The surface this nanobody covers is mostly helical: a stretch of nonpolar side chains, bordered by charged residues and a few loops. It belongs to a segment of the ras GTPase-activating-like protein IQGAP1.

Target sequence: MCCLFELLGLAAVTRINAAIRMGNSEKTMAEMMNPEAQLPEVYAFAADLYQKELATLQQQSHDGNLTHLELSVAVEMFSSVALINRALDSGDVSTVWKQ

Starting nanobody: QVQLQESGGGLVQAGGSLRLSCVASGRTDGIRVMVWFRQAPGKERKFVAAISGTLTYYAESVKGRFTISRDNAKNTVHLQMNSLKPEDTAVYYCHSRDRSTKEHYWGKGTQVTVSS

Modelled complex:
């Protein structure tokens, strides 16, 4: 439980929740990209999406904080949607249109 | 390899309802996020709804009318579409991405036609 990496991870989650609450998309992105956070892949081009949607989830949460699991699930989902939307917006869909 | 198969499309009058299903088969252990997209005639595919675990996310144009849900025991995702409008007319596609291989999978689509 109390190994250094778990403590760093808990601190990273705390900083992410604080950044979301402040409404600063650049700071939220920076904290989410910190390896200590141990989150699924985060894409810089989607910074505004993460900030907007994570803030909504945070406001709906029980105590105003997202857990590591909740952050991980949300980031994976938003990253998946963002990748497809970027490909569709750019017109280069070859990387996302496989069966 | 993952195969996705949509079903449940059809012709319905405005104000009506349809329920779409997407069944995933094959090597589904890396599939966590399931997404619905739609493509209206002459338009690009557009995001409709996504689900991962119990978390859902909707396009603004469908919030309150569409509900995405998941039956993990059957590797099936549903899209309940209520209060349908002519602008909902499109081919609806199911999408998933394997988290480890990064491969994208699409179904063949199911046609939804909403008549006025």
């Amino acid at each position: 439980m109390c190994c250094l990496f778990e403590l760093l991870g808990l601190a990273a989650v705390t900083r992410i929740n604080a950044a979301i609450r402040m409404g600063n998309s650049e700071k939220t992105m920076a904290e989410m990209m910190n390896p200590e956070a141990q989150l699924p892949e985060v894409y810089a081009f989607a910074a505004d999406l993460y900030q907007k949607e994570l803030a909504t989830l945070q406001q709906q949460s029980h105590d105003g904080n997202l857990t590591h699991l909740e952050l991980s699930v949300a980031v994976e989902m938003f990253s998946s949607v963002a990748l497809i939307n970027r490909a569709l917006d750019s017109g280069d869909v070859s990387t996302v249109w496989k069966q | 390899q993952v195969q996705l198969q949509e079903s449940g499309g059809g012709l319905v009058q405005a104000g009506g309802s349809l329920r779409l299903s997407c069944v995933a088969s094959g090597r589904t252990d890396g599939i966590r996020v399931m997404v619905w997209f739609r493509q209206a005639p002459g338009k690009e595919r557009k995001f409709v709804a996504a689900i991962s675990g119990t978390l859902t996310y909707y396009a603004e144009s469908v919030k309150g009318r569409f509900t995405i849900s998941r039956d993990n025991a059957k590797n099936t995702v549903h899209l309940q579409m209520n209060s349908l409008k002519p602008e909902d007319t499109a081919v609806y596609y199911c999408h998933s991405r394997d988290r480890s291989t990064k491969e994208h999978y699409w179904g063949k689509g199911t046609q939804v036609t909403v008549s006025s």

Residues are numbered sequentially along each chain, not by an antibody scheme. Every structure and binding outcome here is a computer prediction, not a measurement. Each candidate is built on the best design so far, the incumbent, and compared with it.

## An isomer in CDR2

Q: The binder's L55 rests against target L57, V73, A74 and M77. What does L55I do?

A: It is predicted to impair binding. Isoleucine keeps the same partners, so local contacts do not explain the result, although binder H104 loses target I84 farther away.

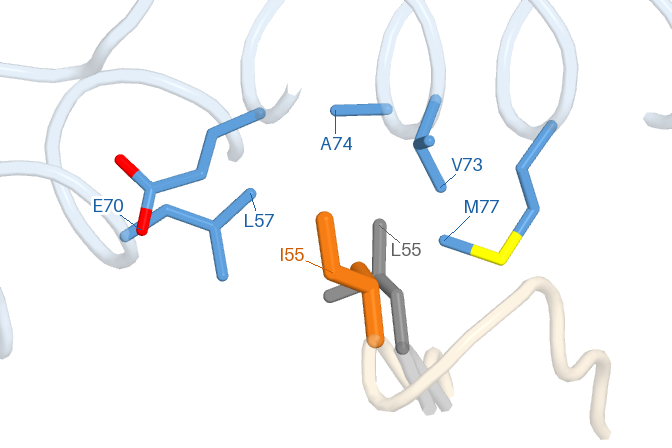
L55I beside target L57, V73, A74 and M77, with the old side chain gray, the new one orange and target residues blue. The close-ups each come from a single predicted structure, whose polar contacts are dashed; only those that persist from model to model count as bonds in the text.

## CDR2 and CDR3 together

Q: Binder Y57 lies across target E53, M77, F78 and V81, and H104 meets target I84 and V96, while R97 and Y105 only graze the surface. How does Y57L/R97K/H104R/Y105F fare?

A: This candidate is predicted to impair binding greatly. The new leucine misses target V81, and the arginine misses I84. Thinner nonpolar packing may contribute, but no single mutation can be blamed.

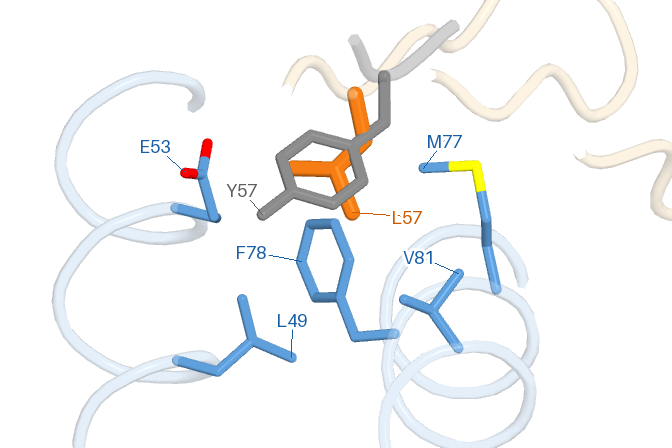
Y57L with target E53, M77, F78 and V81.

## Replacing two arginines

Q: In CDR1, R32 forms a salt bridge with target E76. What if it changes along with the packing residues Y57 and H104 and the peripheral R97, in R32S/Y57L/R97L/H104Q?

A: Together these are predicted to impair binding severely. Serine holds target E76 by only a hydrogen bond, leucine misses V81, and glutamine merely brushes I84. Charge pairing and packing may both be paying a price.

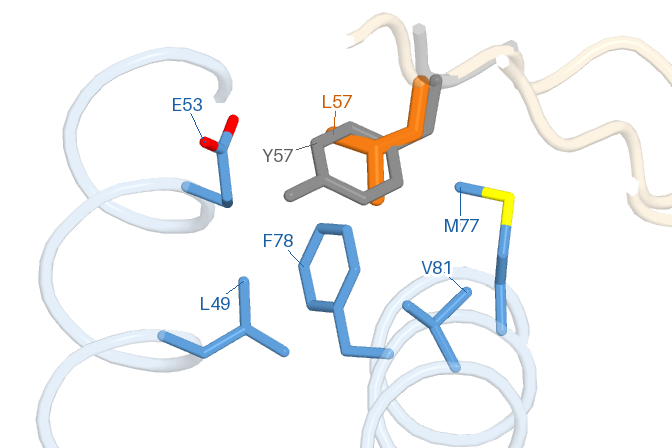
Y57L near target L49, E53, M77, F78 and V81.

## Alanine in CDR3

Q: The binder's H104 ring sits against target I84 and V96. What happens with H104A alone?

A: Removing the ring is predicted to impair binding sharply. Alanine scarcely reaches target V96 and Q99, and binder V33 loses target S80. The histidine probably fills space that a methyl group cannot.

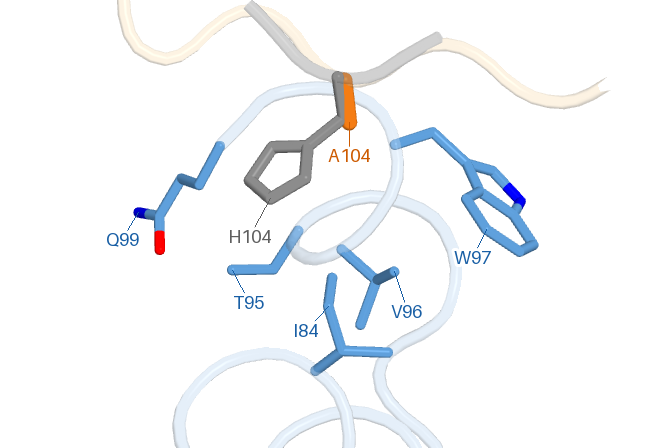
H104A with target I84, V96 and Q99.

## Threonine for tyrosine

Q: Binder Y57 spans target E53, M77, F78 and V81. How does Y57T, which keeps a hydroxyl without the ring, compare?

A: It is predicted to impair binding by a wide margin. Threonine hydrogen-bonds to target E53 and retains M77 and F78 but not V81, while binder H104 loses target I84. A polar group so near the nonpolar patch may cost more than the bond repays.

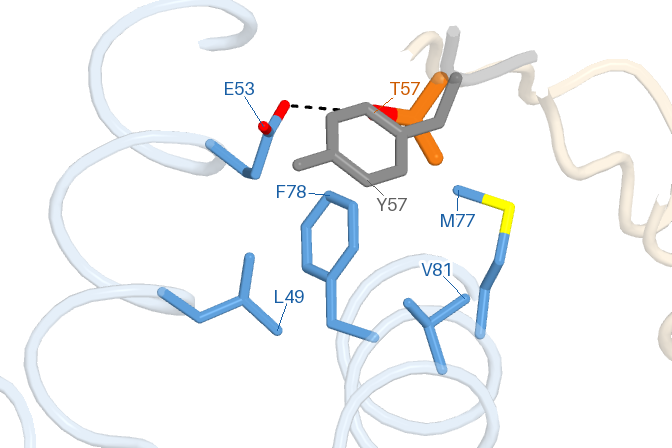
Y57T beside target E53, M77, F78 and V81.

## Lysines and a relocated tyrosine

Q: Binder S52 and Y57 both contact target M77, I51 grazes it, and R32 pairs with target E76. What follows from R32K/I51L/S52Y/Y57K?

A: The set is predicted to impair binding heavily. The nanobody cannot be placed reliably, so its new contacts are unknown. Bulk or charge beside target M77 is a possible cause.

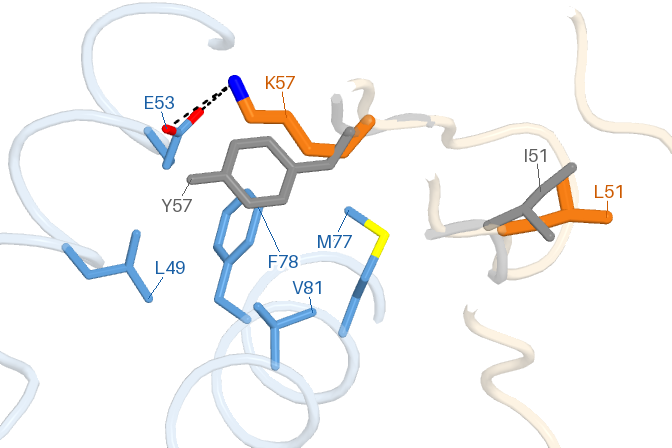
Y57K and I51L with target E53, M77, F78 and V81.

## The base of CDR3

Q: Binder H95 leans on target I84. What does the larger, nonpolar ring of H95F bring?

A: This mutation is predicted to impair binding greatly. Phenylalanine still meets target I84, but the binder's H104 loses that contact, its Y57 leaves target V81, and its R32 salt bridge breaks. Although binder R99 gains packing against target E76, the pattern suggests an unfavorable shift of the whole nanobody.

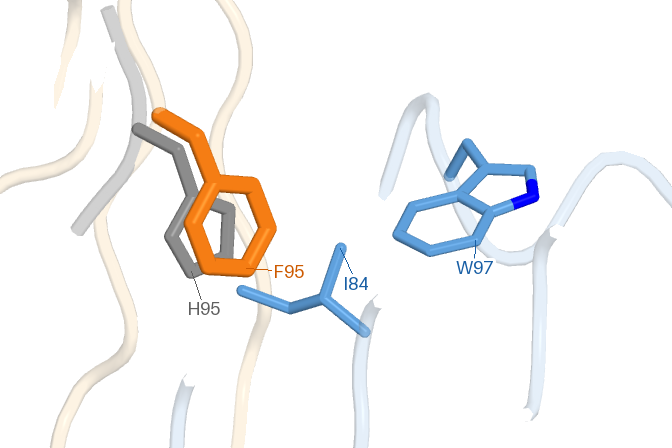
H95F with target I84 and W97.

## Histidine for tyrosine

Q: Y57H puts a smaller ring where the binder's tyrosine meets target E53, M77, F78 and V81. Which way does it go?

A: Histidine is predicted to impair binding substantially. It hydrogen-bonds to target E53 and keeps all those partners except V81. The binder also loses its R32 salt bridge and the contact of H104 with target I84. As with threonine, polarity may be poorly placed here.

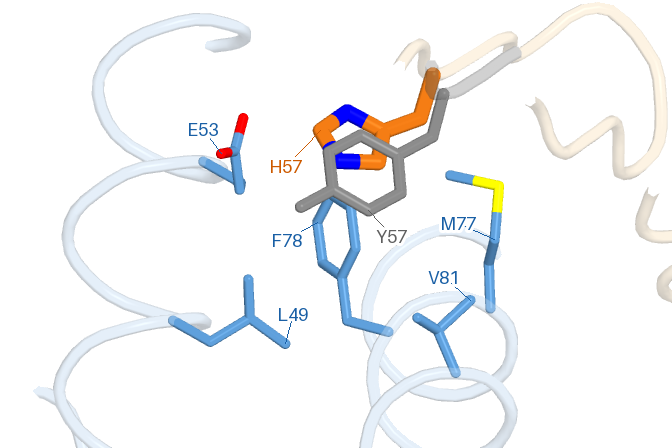
Y57H near target E53, M77, F78 and V81.

## Changes in all three loops

Q: Binder V35 grazes target V81, S52 touches M77, Y57 covers the patch around F78, and K102 forms a salt bridge with target E41. What about V35I/S52G/Y57F/K102Y?

A: This candidate is predicted to improve binding, and it becomes the incumbent, with all four mutations carried forward. F57 keeps the tyrosine's partners, I35 and G52 touch lightly, and Y102 has no lasting contact. Binder R32 gains target V73, L55 gains E70, and R97 hydrogen-bonds to target Y43, while some packing on target S80 and L88 disappears. Shedding two hydroxyls may let CDR2 settle closer, though no mutation is tested alone.

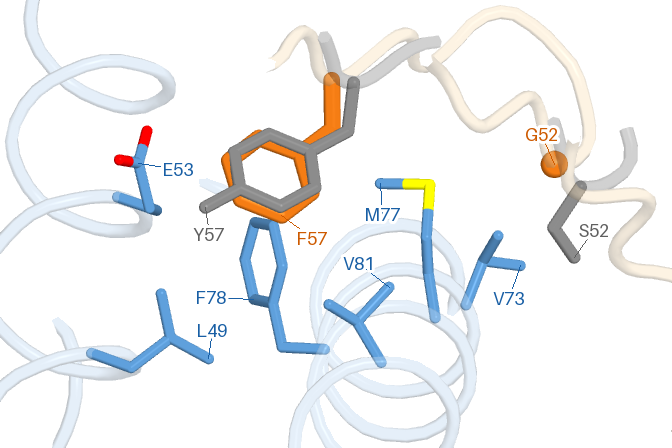
Y57F and S52G with target E53, V73, M77, F78 and V81.

## A charge reversal

Q: The incumbent's R32 contacts target V73 and E76, its R97 bonds to target Y43, and its T56 and Y105 touch only lightly. What does R32E/T56F/R97L/Y105E do?

A: It is predicted to impair binding strongly. The R32 salt bridge and R97 hydrogen bond vanish, and F56 and E105 add no firm contact. Packing on target L88 returns, but the new E32 probably repels target E76.

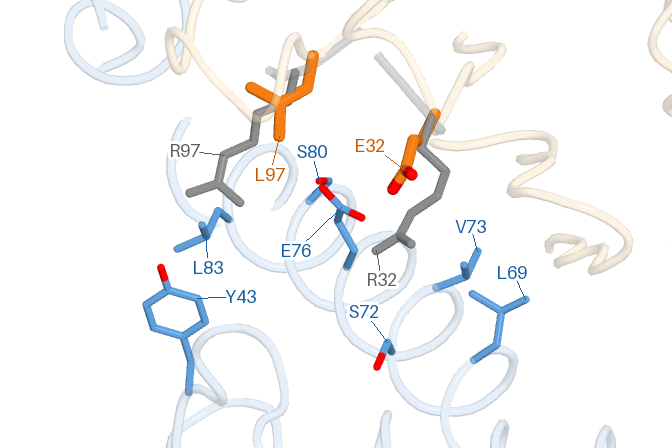
R32E and R97L with target Y43, V73, E76 and S80.

## Exchanging both CDR3 histidines

Q: Binder H95 and H104 meet target I84 and V96 respectively, R32 pairs with target E76, and G52 skims target V73 and M77. How does R32M/G52V/H95V/H104W fare?

A: These mutations are predicted to impair binding severely, and no dependable complex emerges. Methionine cannot form a salt bridge and valine may crowd CDR2, but the cause remains uncertain.

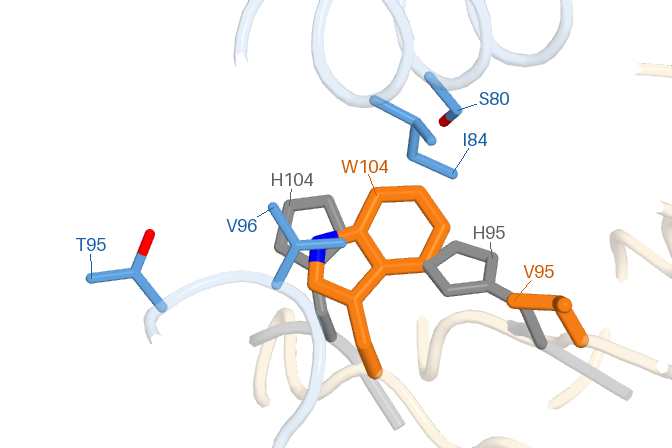
H104W and H95V with target S80, I84, T95 and V96.

## Redistributing aromatic rings

Q: Binder F57 covers target E53, M77, F78 and V81, with G52 nearby, while R32 and H104 hold target E76 and V96. What comes of R32Y/G52V/F57A/H104Y?

A: The combination is predicted to impair binding greatly. Its placement is too uncertain to yield contacts. Like the previous candidate, it removes R32 and adds V52, which makes both changes suspects.

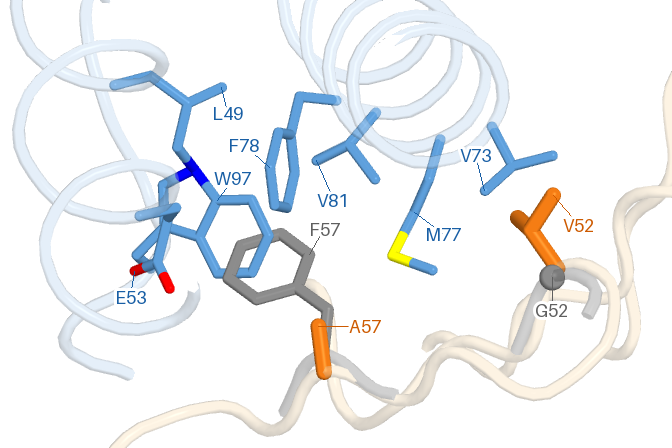
F57A and G52V beside target V73, M77, F78 and V81.

## Branched side chains in CDR2

Q: Binder L55 touches target L57, E70, V73 and A74, and G53 grazes V73; F57 lies on the target's M77 patch and R32 pairs with its E76. What is the effect of R32Y/G53I/L55T/F57I?

A: It is predicted to impair binding sharply, leaving no trustworthy arrangement to inspect. Three side chains that branch close to the backbone might distort CDR2, in addition to the loss of charge in CDR1.

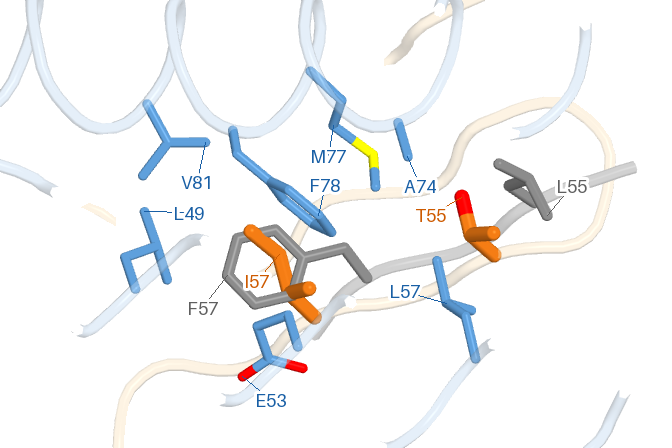
F57I and L55T with target L57, A74, M77 and F78.

## Polar groups at the center

Q: Binder I35 and G52 sit lightly by target M77, F57 presses on it, and R99 rests against target E76. How does I35D/G52N/F57H/R99L compare?

A: This candidate is predicted to impair binding heavily. Yet N52 hydrogen-bonds to target E76 and the backbone of V73. L99 keeps target E76, H57 loses V81, and D35 sits near target S80 and V81. Burying polar groups, especially aspartate, may outweigh the new bonds.

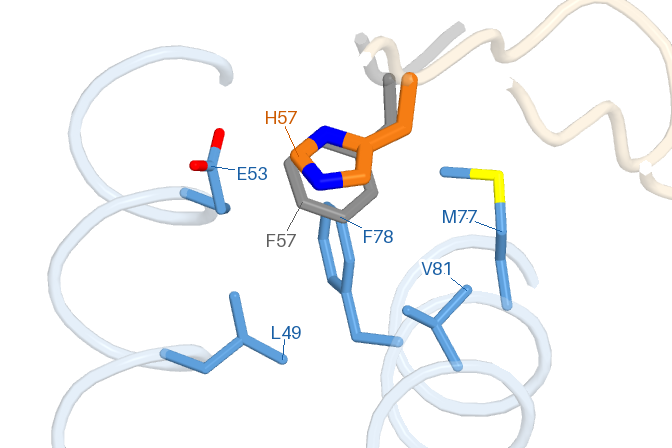
F57H with target E53, M77, F78 and V81.

## Hydroxyls and an amide

Q: Binder G30 has no steady partner, whereas R32, F57 and H104 engage the target around E76, M77 and V96 respectively. What about G30S/R32S/F57T/H104Q?

A: The four are predicted to impair binding by a large margin. S32 and T57 hydrogen-bond to target E76 and E53, but Q104 makes only glancing contacts and binder R97 releases target Y43. Hydrogen bonds again seem a poor trade for the original interactions.

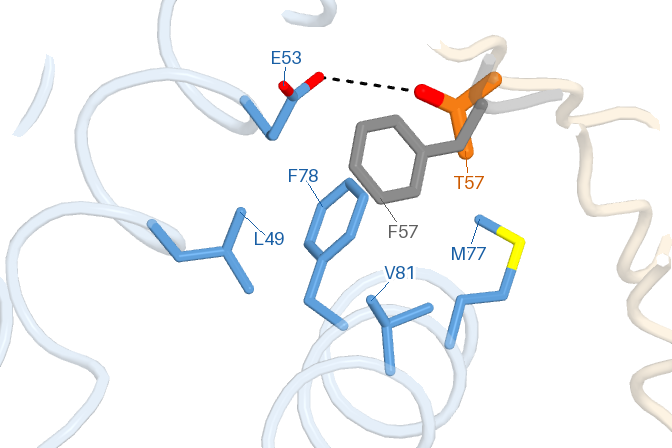
F57T near target E53, M77, F78 and V81.

## Proline in CDR2

Q: The incumbent's F57 reaches target E53, M77, F78 and V81. What happens with F57P?

A: Proline is predicted to improve binding, and this candidate becomes the incumbent. P57 keeps only target M77 and F78, but binder F37 picks up V81 and L55 regains M77. Binder R99 adds a salt bridge to target E76, as R32 and V33 stop packing against it. A compact, rigid, nonpolar residue may let its neighbors seat better; an aromatic ring appears dispensable here.

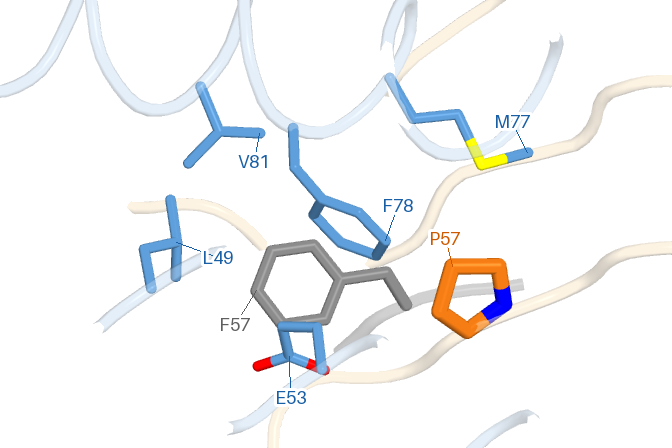
F57P with target E53, M77, F78 and V81.

## Moving a positive charge

Q: Binder R32 pairs with target E76, T54 grazes E70, I35 lies near V81, and H104 now rests on target L83 and V96. What does R32V/I35L/T54R/H104W do?

A: It is predicted to impair binding greatly. R54 gains a salt bridge to target E70, and W104 spreads over target S80, L83, I84 and V96. However, the binder loses its R32 salt bridge and its R97 bond to target Y43, which may matter more than the additions.

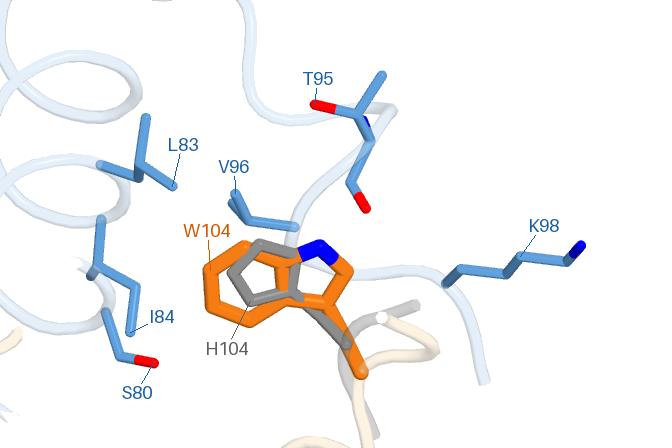
H104W beside target S80, L83, I84 and V96.

## Larger residues in CDR2

Q: Binder G52 and L55 face target V73 and M77, H95 meets I84, and R99 pairs with target E76. How does G52L/L55Y/H95M/R99Q fare?

A: These changes are predicted to impair binding severely, with no reliable placement of the nanobody. Crowding in CDR2 and the missing R99 charge are plausible causes that cannot be separated.

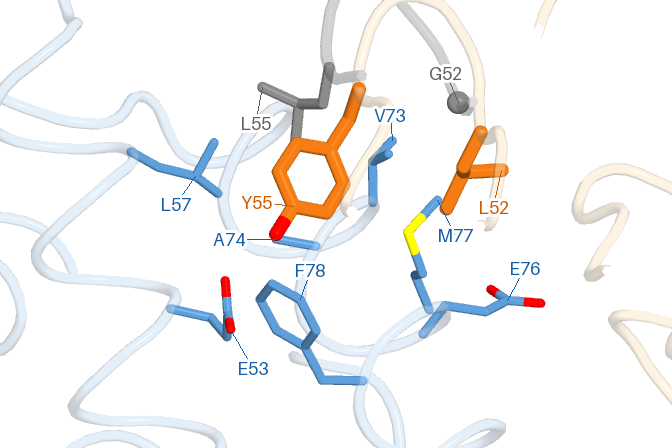
L55Y and G52L with target L57, V73, A74 and M77.

## Phenylalanine for leucine

Q: Binder L55 nestles among target L57, E70, V73, A74 and M77. What follows from L55F alone?

A: The ring is predicted to impair binding. It loses target V73 and M77; binder P57 also leaves target F78, F37 leaves V81, and the R99 salt bridge breaks. Binder E44 nears the like-charged target D89. Together with L55I, this suggests that shape matters here beyond hydrophobicity.

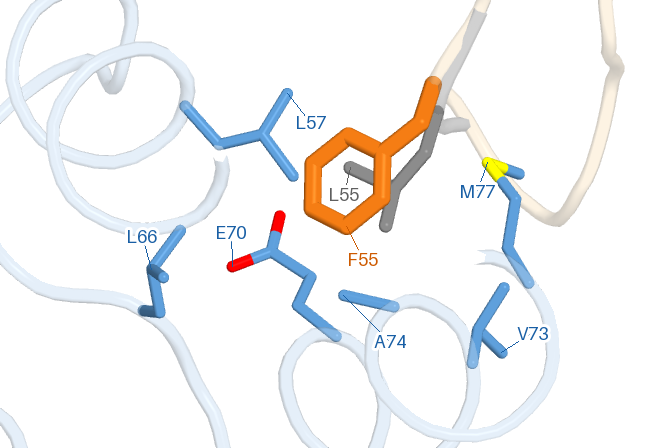
L55F with target L57, E70, V73, A74 and M77.

## What this target wants

The best design carries V35I/S52G/Y57P/K102Y, which together are predicted to improve binding greatly over the start.

Final sequence: QVQLQESGGGLVQAGGSLRLSCVASGRTDGIRVMIWFRQAPGKERKFVAAIGGTLTPYAESVKGRFTISRDNAKNTVHLQMNSLKPEDTAVYYCHSRDRSTYEHYWGKGTQVTVSS

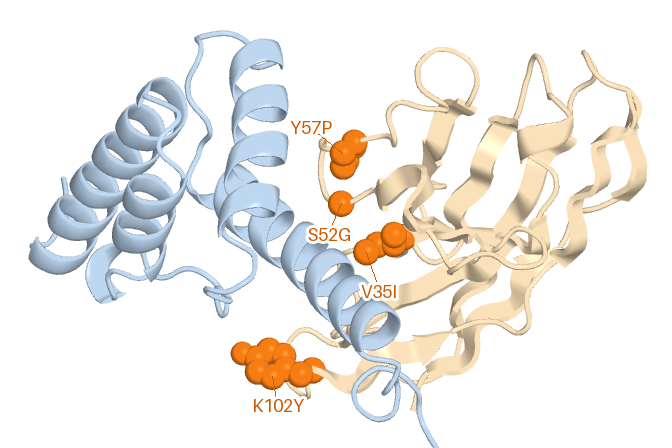
The final complex, with the target pale blue, the binder pale orange and side chains that differ from the start as orange spheres.

The predictions favor a closely fitted nonpolar center. Binder L55 covers target V73 and A74 and joins V33, A50 and P57 around target M77. Leucine is preferred at 55, proline does best at 57, and glycine at 52 belongs to the favored combination. The framework contributes too: F37 and F47 meet target V81, while R45 and W106 meet target W97. Histidines suit binder positions 95 and 104, against target I84, L83 and V96.

Around that center, the predictions favor arginines: binder R32 and R99 pair with target E76, and R97 hydrogen-bonds to target Y43. Binder E103 adds a salt bridge to target K98.

They disfavor isoleucine or phenylalanine at binder position 55, threonine or histidine at 57, phenylalanine at 95 and alanine at 104. Replacing R32 or enlarging residue 52 also looks costly, though both are tested only in combinations. New hydrogen bonds and extra contacts are no guarantee of better predicted binding, so each mutation is best judged by what it does to the whole interface.